# Tuning a minibinder against TIFA

Our target is TRAF-interacting protein with FHA domain-containing protein A, or TIFA.

Target sequence: MSSFEDADTEETVTCLQLTVYHPSQLQRGIFQSINFSKREKLPSSEVVKFGRNSSTCHYIFQDKQASRVQFSLHPFKHFNSSVLSFEIKNLSRKTSLIVDSQELGYLNKMHLPYRCMVRFGEYQFLLEKEDGESLESFETQFISSPRPLLQEISWPAQSPVPEDGHFSSGSTQSSFPTEMDENEW

Starting binder: SNFYGKTADQVMEIVESWPLSEEDKGYVREGYRMYQESSDPDRRQYLLGYLQQSAIFFERYLANQ

Computed backbone of the complex, before any changes:
Amino acid sequence: MSSFEDADTEETVTCLQLTVYHPSQLQRGIFQSINFSKREKLPSSEVVKFGRNSSTCHYIFQDKQASRVQFSLHPFKHFNSSVLSFEIKNLSRKTSLIVDSQELGYLNKMHLPYRCMVRFGEYQFLLEKEDGESLESFETQFISSPRPLLQEISWPAQSPVPEDGHFSSGSTQSSFPTEMDENEW
Amino acid sequence: SNFYGKTADQVMEIVESWPLSEEDKGYVREGYRMYQESSDPDRRQYLLGYLQQSAIFFERYLANQ
């Protein structure tokens, strides 16, 4: 927060709302490290990382099967825009990052629309942006969803047997290749 | 509503009063049961948060029907 100069007539800030779900969230405490009670203000110069590694990620998943650094959100300004936008980048070798209907492999990235579903493994995030006037900072707000965010049909392009190959890396998974090295770091 | 100031019992009473499906209430009831069964303070704090957050989610859901 700006110091005392922001007392009465401050610019509004962009809010990125993240509604999150994982089927094991309750039993395994997947999101135990996320602060759902407050918005967090961050500088627009910061690249925000998500993953299981507490020393490099800003938001930490308590999940041994998640990548150490799973994905990032990078605030930026489009050439012809007066508001902050966000770029999402997949930092996982193990899992694709799915943004609505777009599949992003390792190091692939895209600009986020105002509202989108972001998925990897069994994680489901609904991202919603509310514009603000400031280009110097933004806020995140997390909401925990007790129920699935999508009425999913199965993903026919993967061959995870009913054990949910993304979800149960310890099961007798098909030989479908994954980048297991990333998850074991 | 200020669910973060409420106890687990208070949250459950409110959620049970809402016009939610039994399936939706079931997600909250499962968290409540686990809270009641846990003696670990860190786990209880997490589960209380889960109950409070679930109520916030369903309150917004009902408002947008």

Every structure and every effect on binding here is predicted, not measured.

## 1. Y50S

We begin in the binder's third helix with Y50S, which comes out ahead in the prediction. The tyrosine lies against target L26 and P146, whereas serine only grazes L26. Binder Y27 shifts from target R147 toward Q25 and L26, so removing the ring may let its neighbours settle differently. This becomes our baseline, the design we build on.

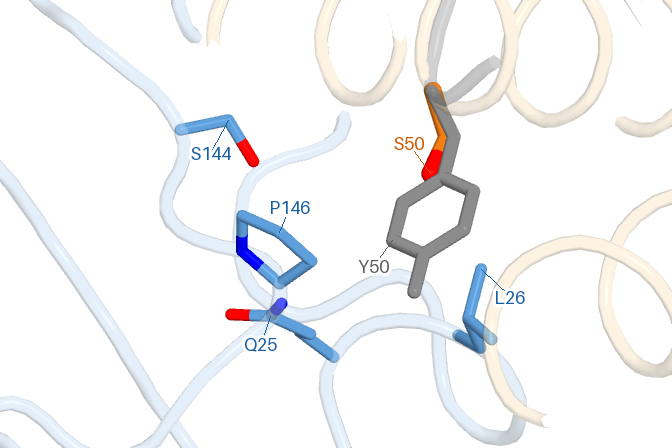
Y50S near target L26 and P146, with the old side chain gray, the new one orange and target residues blue. Dashes in these pictures mark polar contacts in a single prediction; only those that persist from model to model count as bonds in the text.

## 2. Y4L

Y4L, in a binder loop, is predicted to be harmless. Tyrosine hydrogen-bonds to the backbone of target F36 and touches S37, while leucine just brushes S37. That bond appears dispensable here, but with nothing gained, we keep Y4.

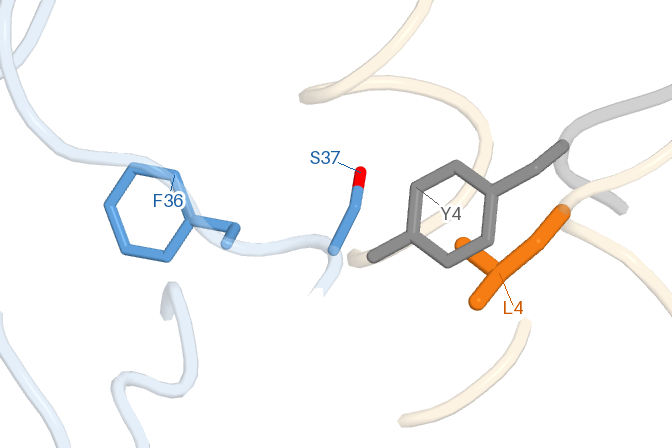
Y4L beside target F36 and S37.

## 3. S54N

Back in helix 3, S54N ranks level with the baseline. Asparagine rests against target P146, which serine hardly reaches, but binder Y4 and Y27 lose hydrogen bonds. The changes may cancel, and S54 stays.

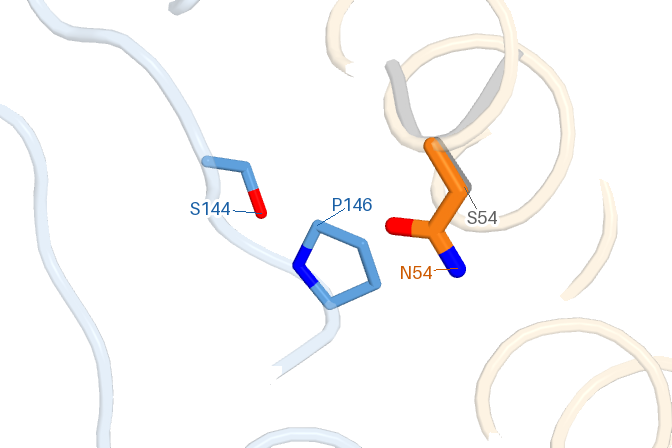
S54N with target S144 and P146.

## 4. F57S

One turn along, F57S is predicted to weaken binding sharply. We trade a ring lying across target S145 and P146 for a hydrogen bond to the S144 backbone, and binder Y61 loses target R147. In this setting, the bond apparently cannot repay the lost packing. We keep F57.

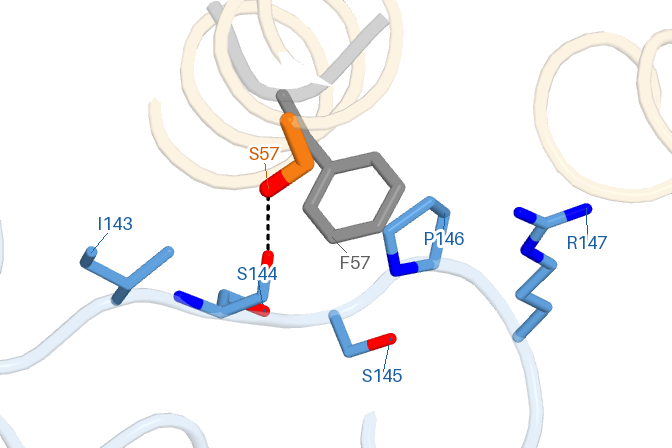
F57S along target I143 to R147.

## 5. Q53S

Q53S, also in helix 3, is predicted to strengthen binding. Serine keeps glutamine's contacts with target F36 and S144 and adds a hydrogen bond to the S144 backbone. Look at the neighbours, too: binder S50 now bonds to target S144, binder Y4 leans on target F36, and binder F57 reaches target T19. A shorter side chain plausibly allows a closer fit. Our baseline is now Y50S/Q53S.

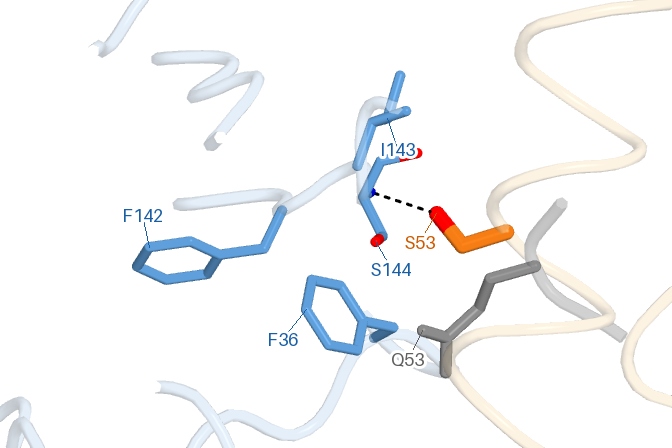
Q53S among target F36, F142, I143 and S144.

## 6. F58L

F58L, further along that helix, leaves the ranking essentially unchanged. Both side chains touch target P146, as binder V28 now does, suggesting that this nonpolar contact needs no aromatic ring. The baseline stands.

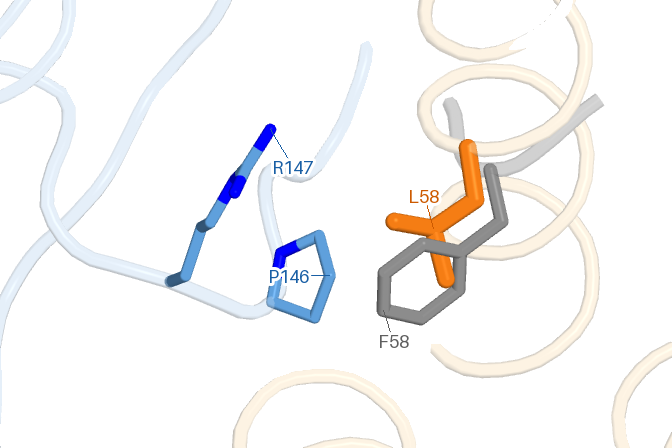
F58L next to target P146 and R147.

## 7. Y4N

We return to the loop with Y4N, which ranks lower. Asparagine bonds to the backbone of target S37 but gives up tyrosine's bond and packing with target F36. Since leucine is tolerated, the missing ingredient may be hydrophobic bulk, though that comparison uses an earlier baseline. Y4 stays.

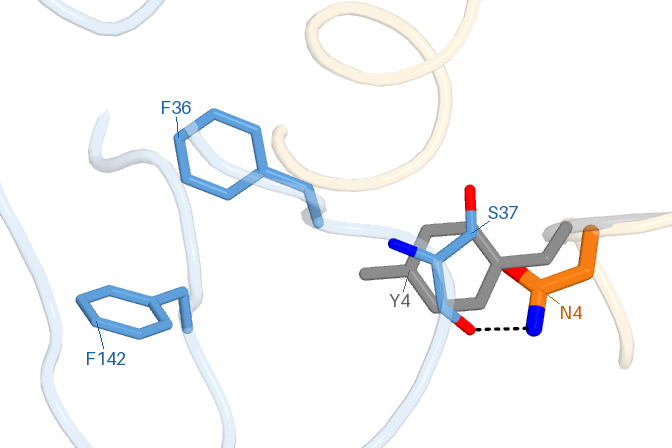
Y4N with target F36, S37 and F142.

## 8. F58I

The F58I variant is expected to bind about as well as the baseline. Like leucine, isoleucine preserves the contact with target P146, so the exact nonpolar shape seems to matter little. We retain phenylalanine.

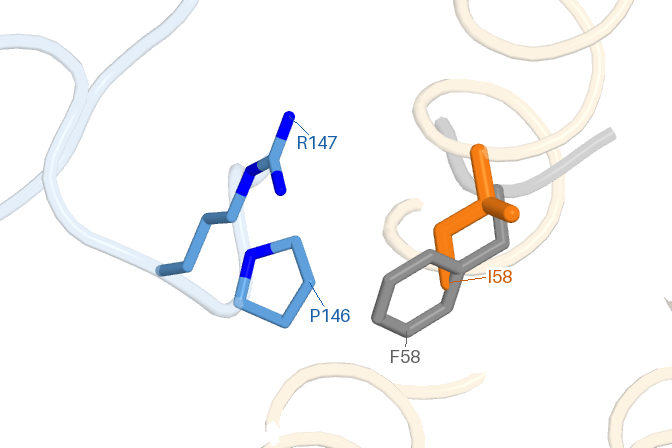
F58I beside target P146 and R147.

## 9. S50Y

What if we restore the original tyrosine? S50Y comes out even in the prediction. The ring regains target L26 and P146 in place of serine's bond to target S144. Serine's earlier advantage therefore seems to depend on context, perhaps fading once binder position 53 is small. We carry on with S50.

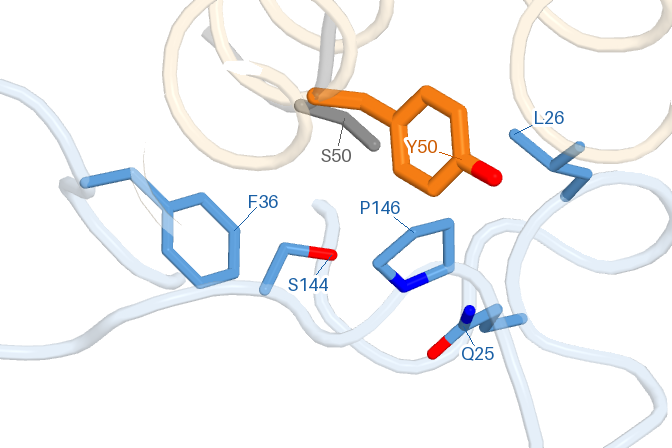
S50Y among target L26, S144 and P146.

## 10. R43M

R43M, early in helix 3, is predicted to be harmless. Arginine donates a hydrogen bond to the backbone of target L26, while methionine only skims target L26, G29 and Q32. The bond seems to contribute little, and the baseline holds.

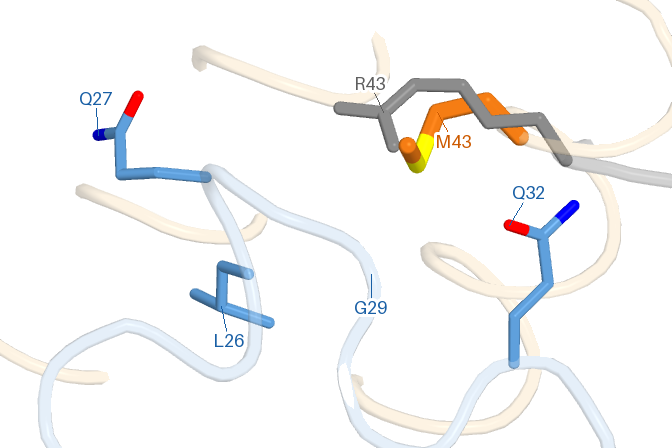
R43M near target L26, G29 and Q32.

## 11. Y46V

A turn further on, Y46V falls far behind in the prediction. Tyrosine bonds to the backbone of target Q25 and spreads over G29, F31, Q32 and F36. Valine reaches only Q32. It has no hydroxyl and is presumably too short to span this patch, so we keep Y46.

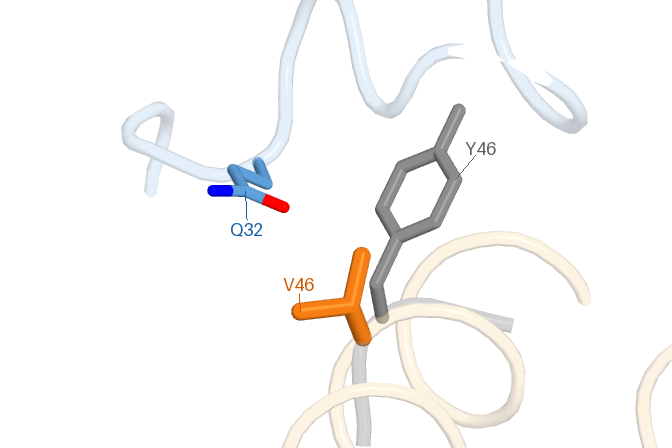
Y46V at target Q32, with the old binder superimposed on the new pose.

## 12. D40G

With the loop mutation D40G, the design is expected to be a much weaker binder. Aspartate has only marginal contact with target Q32, and the variant cannot be placed reliably, so contacts don't explain the drop. Glycine might loosen the loop leading into helix 3, but that is conjecture. D40 remains.

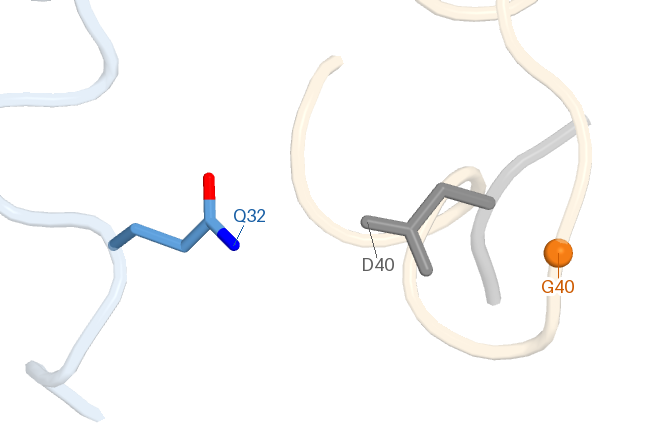
D40G near target Q32, with the variant superimposed on the earlier design's pose.

## 13. S53Y

S53Y ranks about the same as the baseline. Tyrosine gives up target S144 and sits against F36 and S37, while binder Y4 loses its hold on both. One tyrosine may be standing in for the other, so small size is not the only workable option here. We stay with serine.

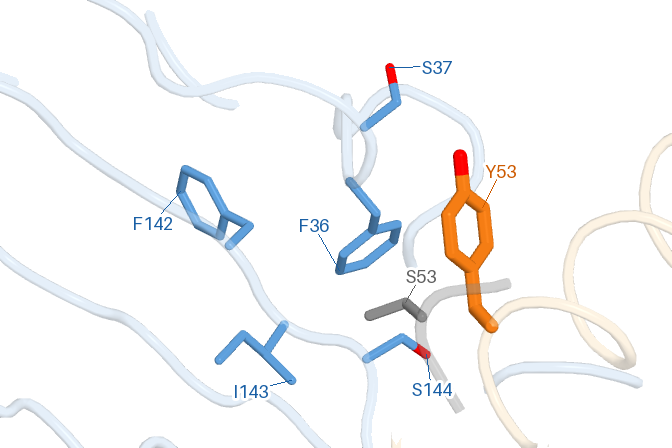
S53Y with target F36, S37 and S144.

## 14. Y46M

Y46M is predicted to be very harmful. Methionine meets target S33 and I34, abandoning the Q25 backbone bond and the whole patch that tyrosine covers. Taken with valine, this suggests that nonpolar character is not enough, although we cannot separate the ring's role from the hydroxyl's. Y46 stays.

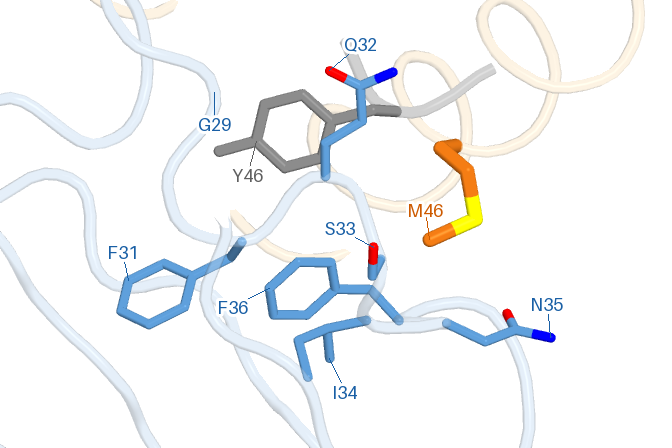
Y46M among target G29, F31, Q32, S33, I34 and F36.

## 15. F57S

Now we repeat F57S, this time on Y50S/Q53S, and it ranks level. Serine loses the ring's contacts with target T19, I143 and S145 and again bonds to the S144 backbone. Here, though, it also touches target P146, and binder Y61 does not lose target R147. Perhaps binder S53 steadies the helix enough to absorb the change. We keep F57.

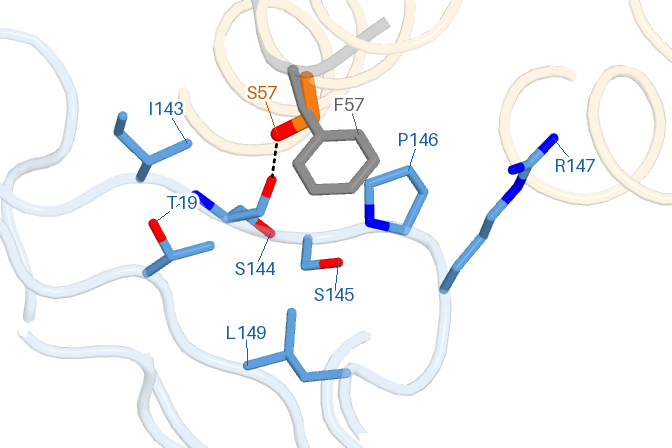
F57S with target T19, I143 to R147, and L149.

## 16. G49N

G49N, in the middle of helix 3, is predicted to be helpful. Glycine and asparagine both scarcely reach target F36, so direct contacts offer no explanation. Elsewhere, binder F57 gains target R147, and binder S50 loses its bond to target S144. Replacing a flexible glycine may firm up the helix. The mutation joins our baseline.

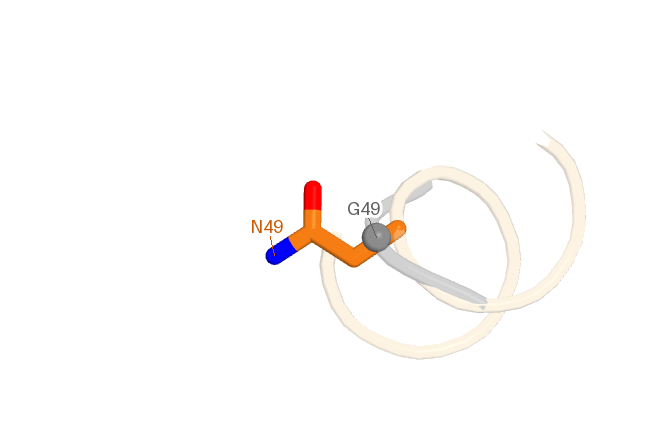
G49N, with no target residue near enough to be drawn.

## 17. R43T

R43T makes no clear difference to the prediction. Threonine loses arginine's bond to the target L26 backbone and just grazes Q32, while binder Y46 gains a bond to the target F31 backbone. Arginine again looks replaceable, but the baseline keeps it.

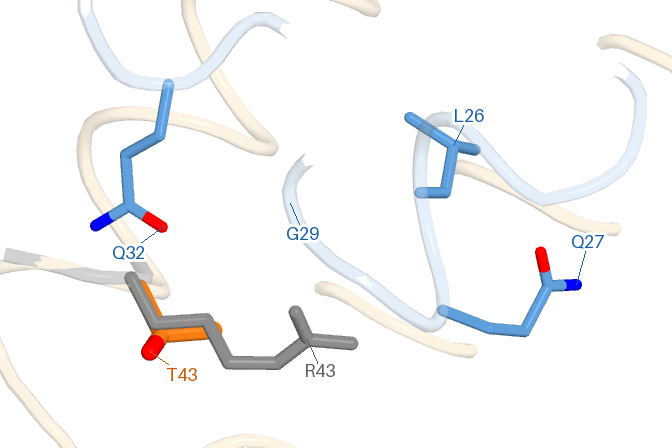
R43T near target L26, G29 and Q32.

## The resulting design

Our best design is G49N/Y50S/Q53S. It ranks far higher than the start, and its interface is predicted with confidence.

Final sequence: SNFYGKTADQVMEIVESWPLSEEDKGYVREGYRMYQESSDPDRRQYLLNSLQSSAIFFERYLANQ

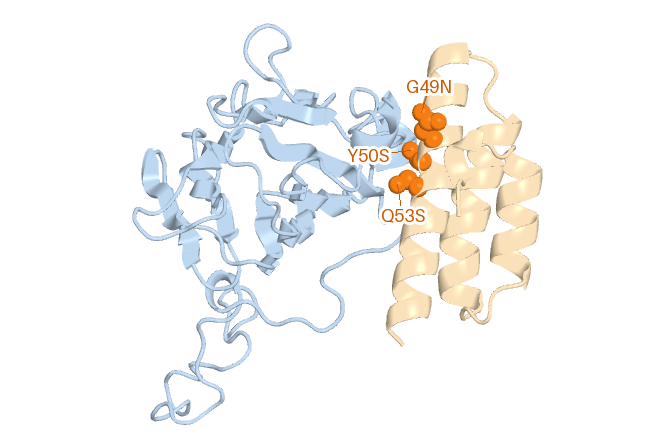
The final complex, with the target pale blue, the binder pale orange and the mutated side chains as orange spheres.

So what does this target want? Most clearly, the predictions favor tyrosine at binder position 46, bonding to the target Q25 backbone and covering L26, G29, F31 and Q32. They also favor a bulky residue at binder position 4, near target F36.

In the middle of the binder's third helix, they prefer asparagine to glycine at 49, and serine to glutamine at 53, where it bonds to the target S144 backbone. Serine at 50 helps alongside binder Q53, but tyrosine does about as well alongside S53.

Binder Y27, F57, F58 and Y61 supply rings around target P146 and R147, and binder D24 forms a salt bridge with R147. Of these, only 57 and 58 are tested: phenylalanine is the safer choice at 57, while 58 accepts leucine or isoleucine.

Finally, the predictions argue against valine or methionine at binder position 46, glycine at 40 and asparagine at 4. They also warn us against assuming that a mutation keeps its effect once its neighbours change.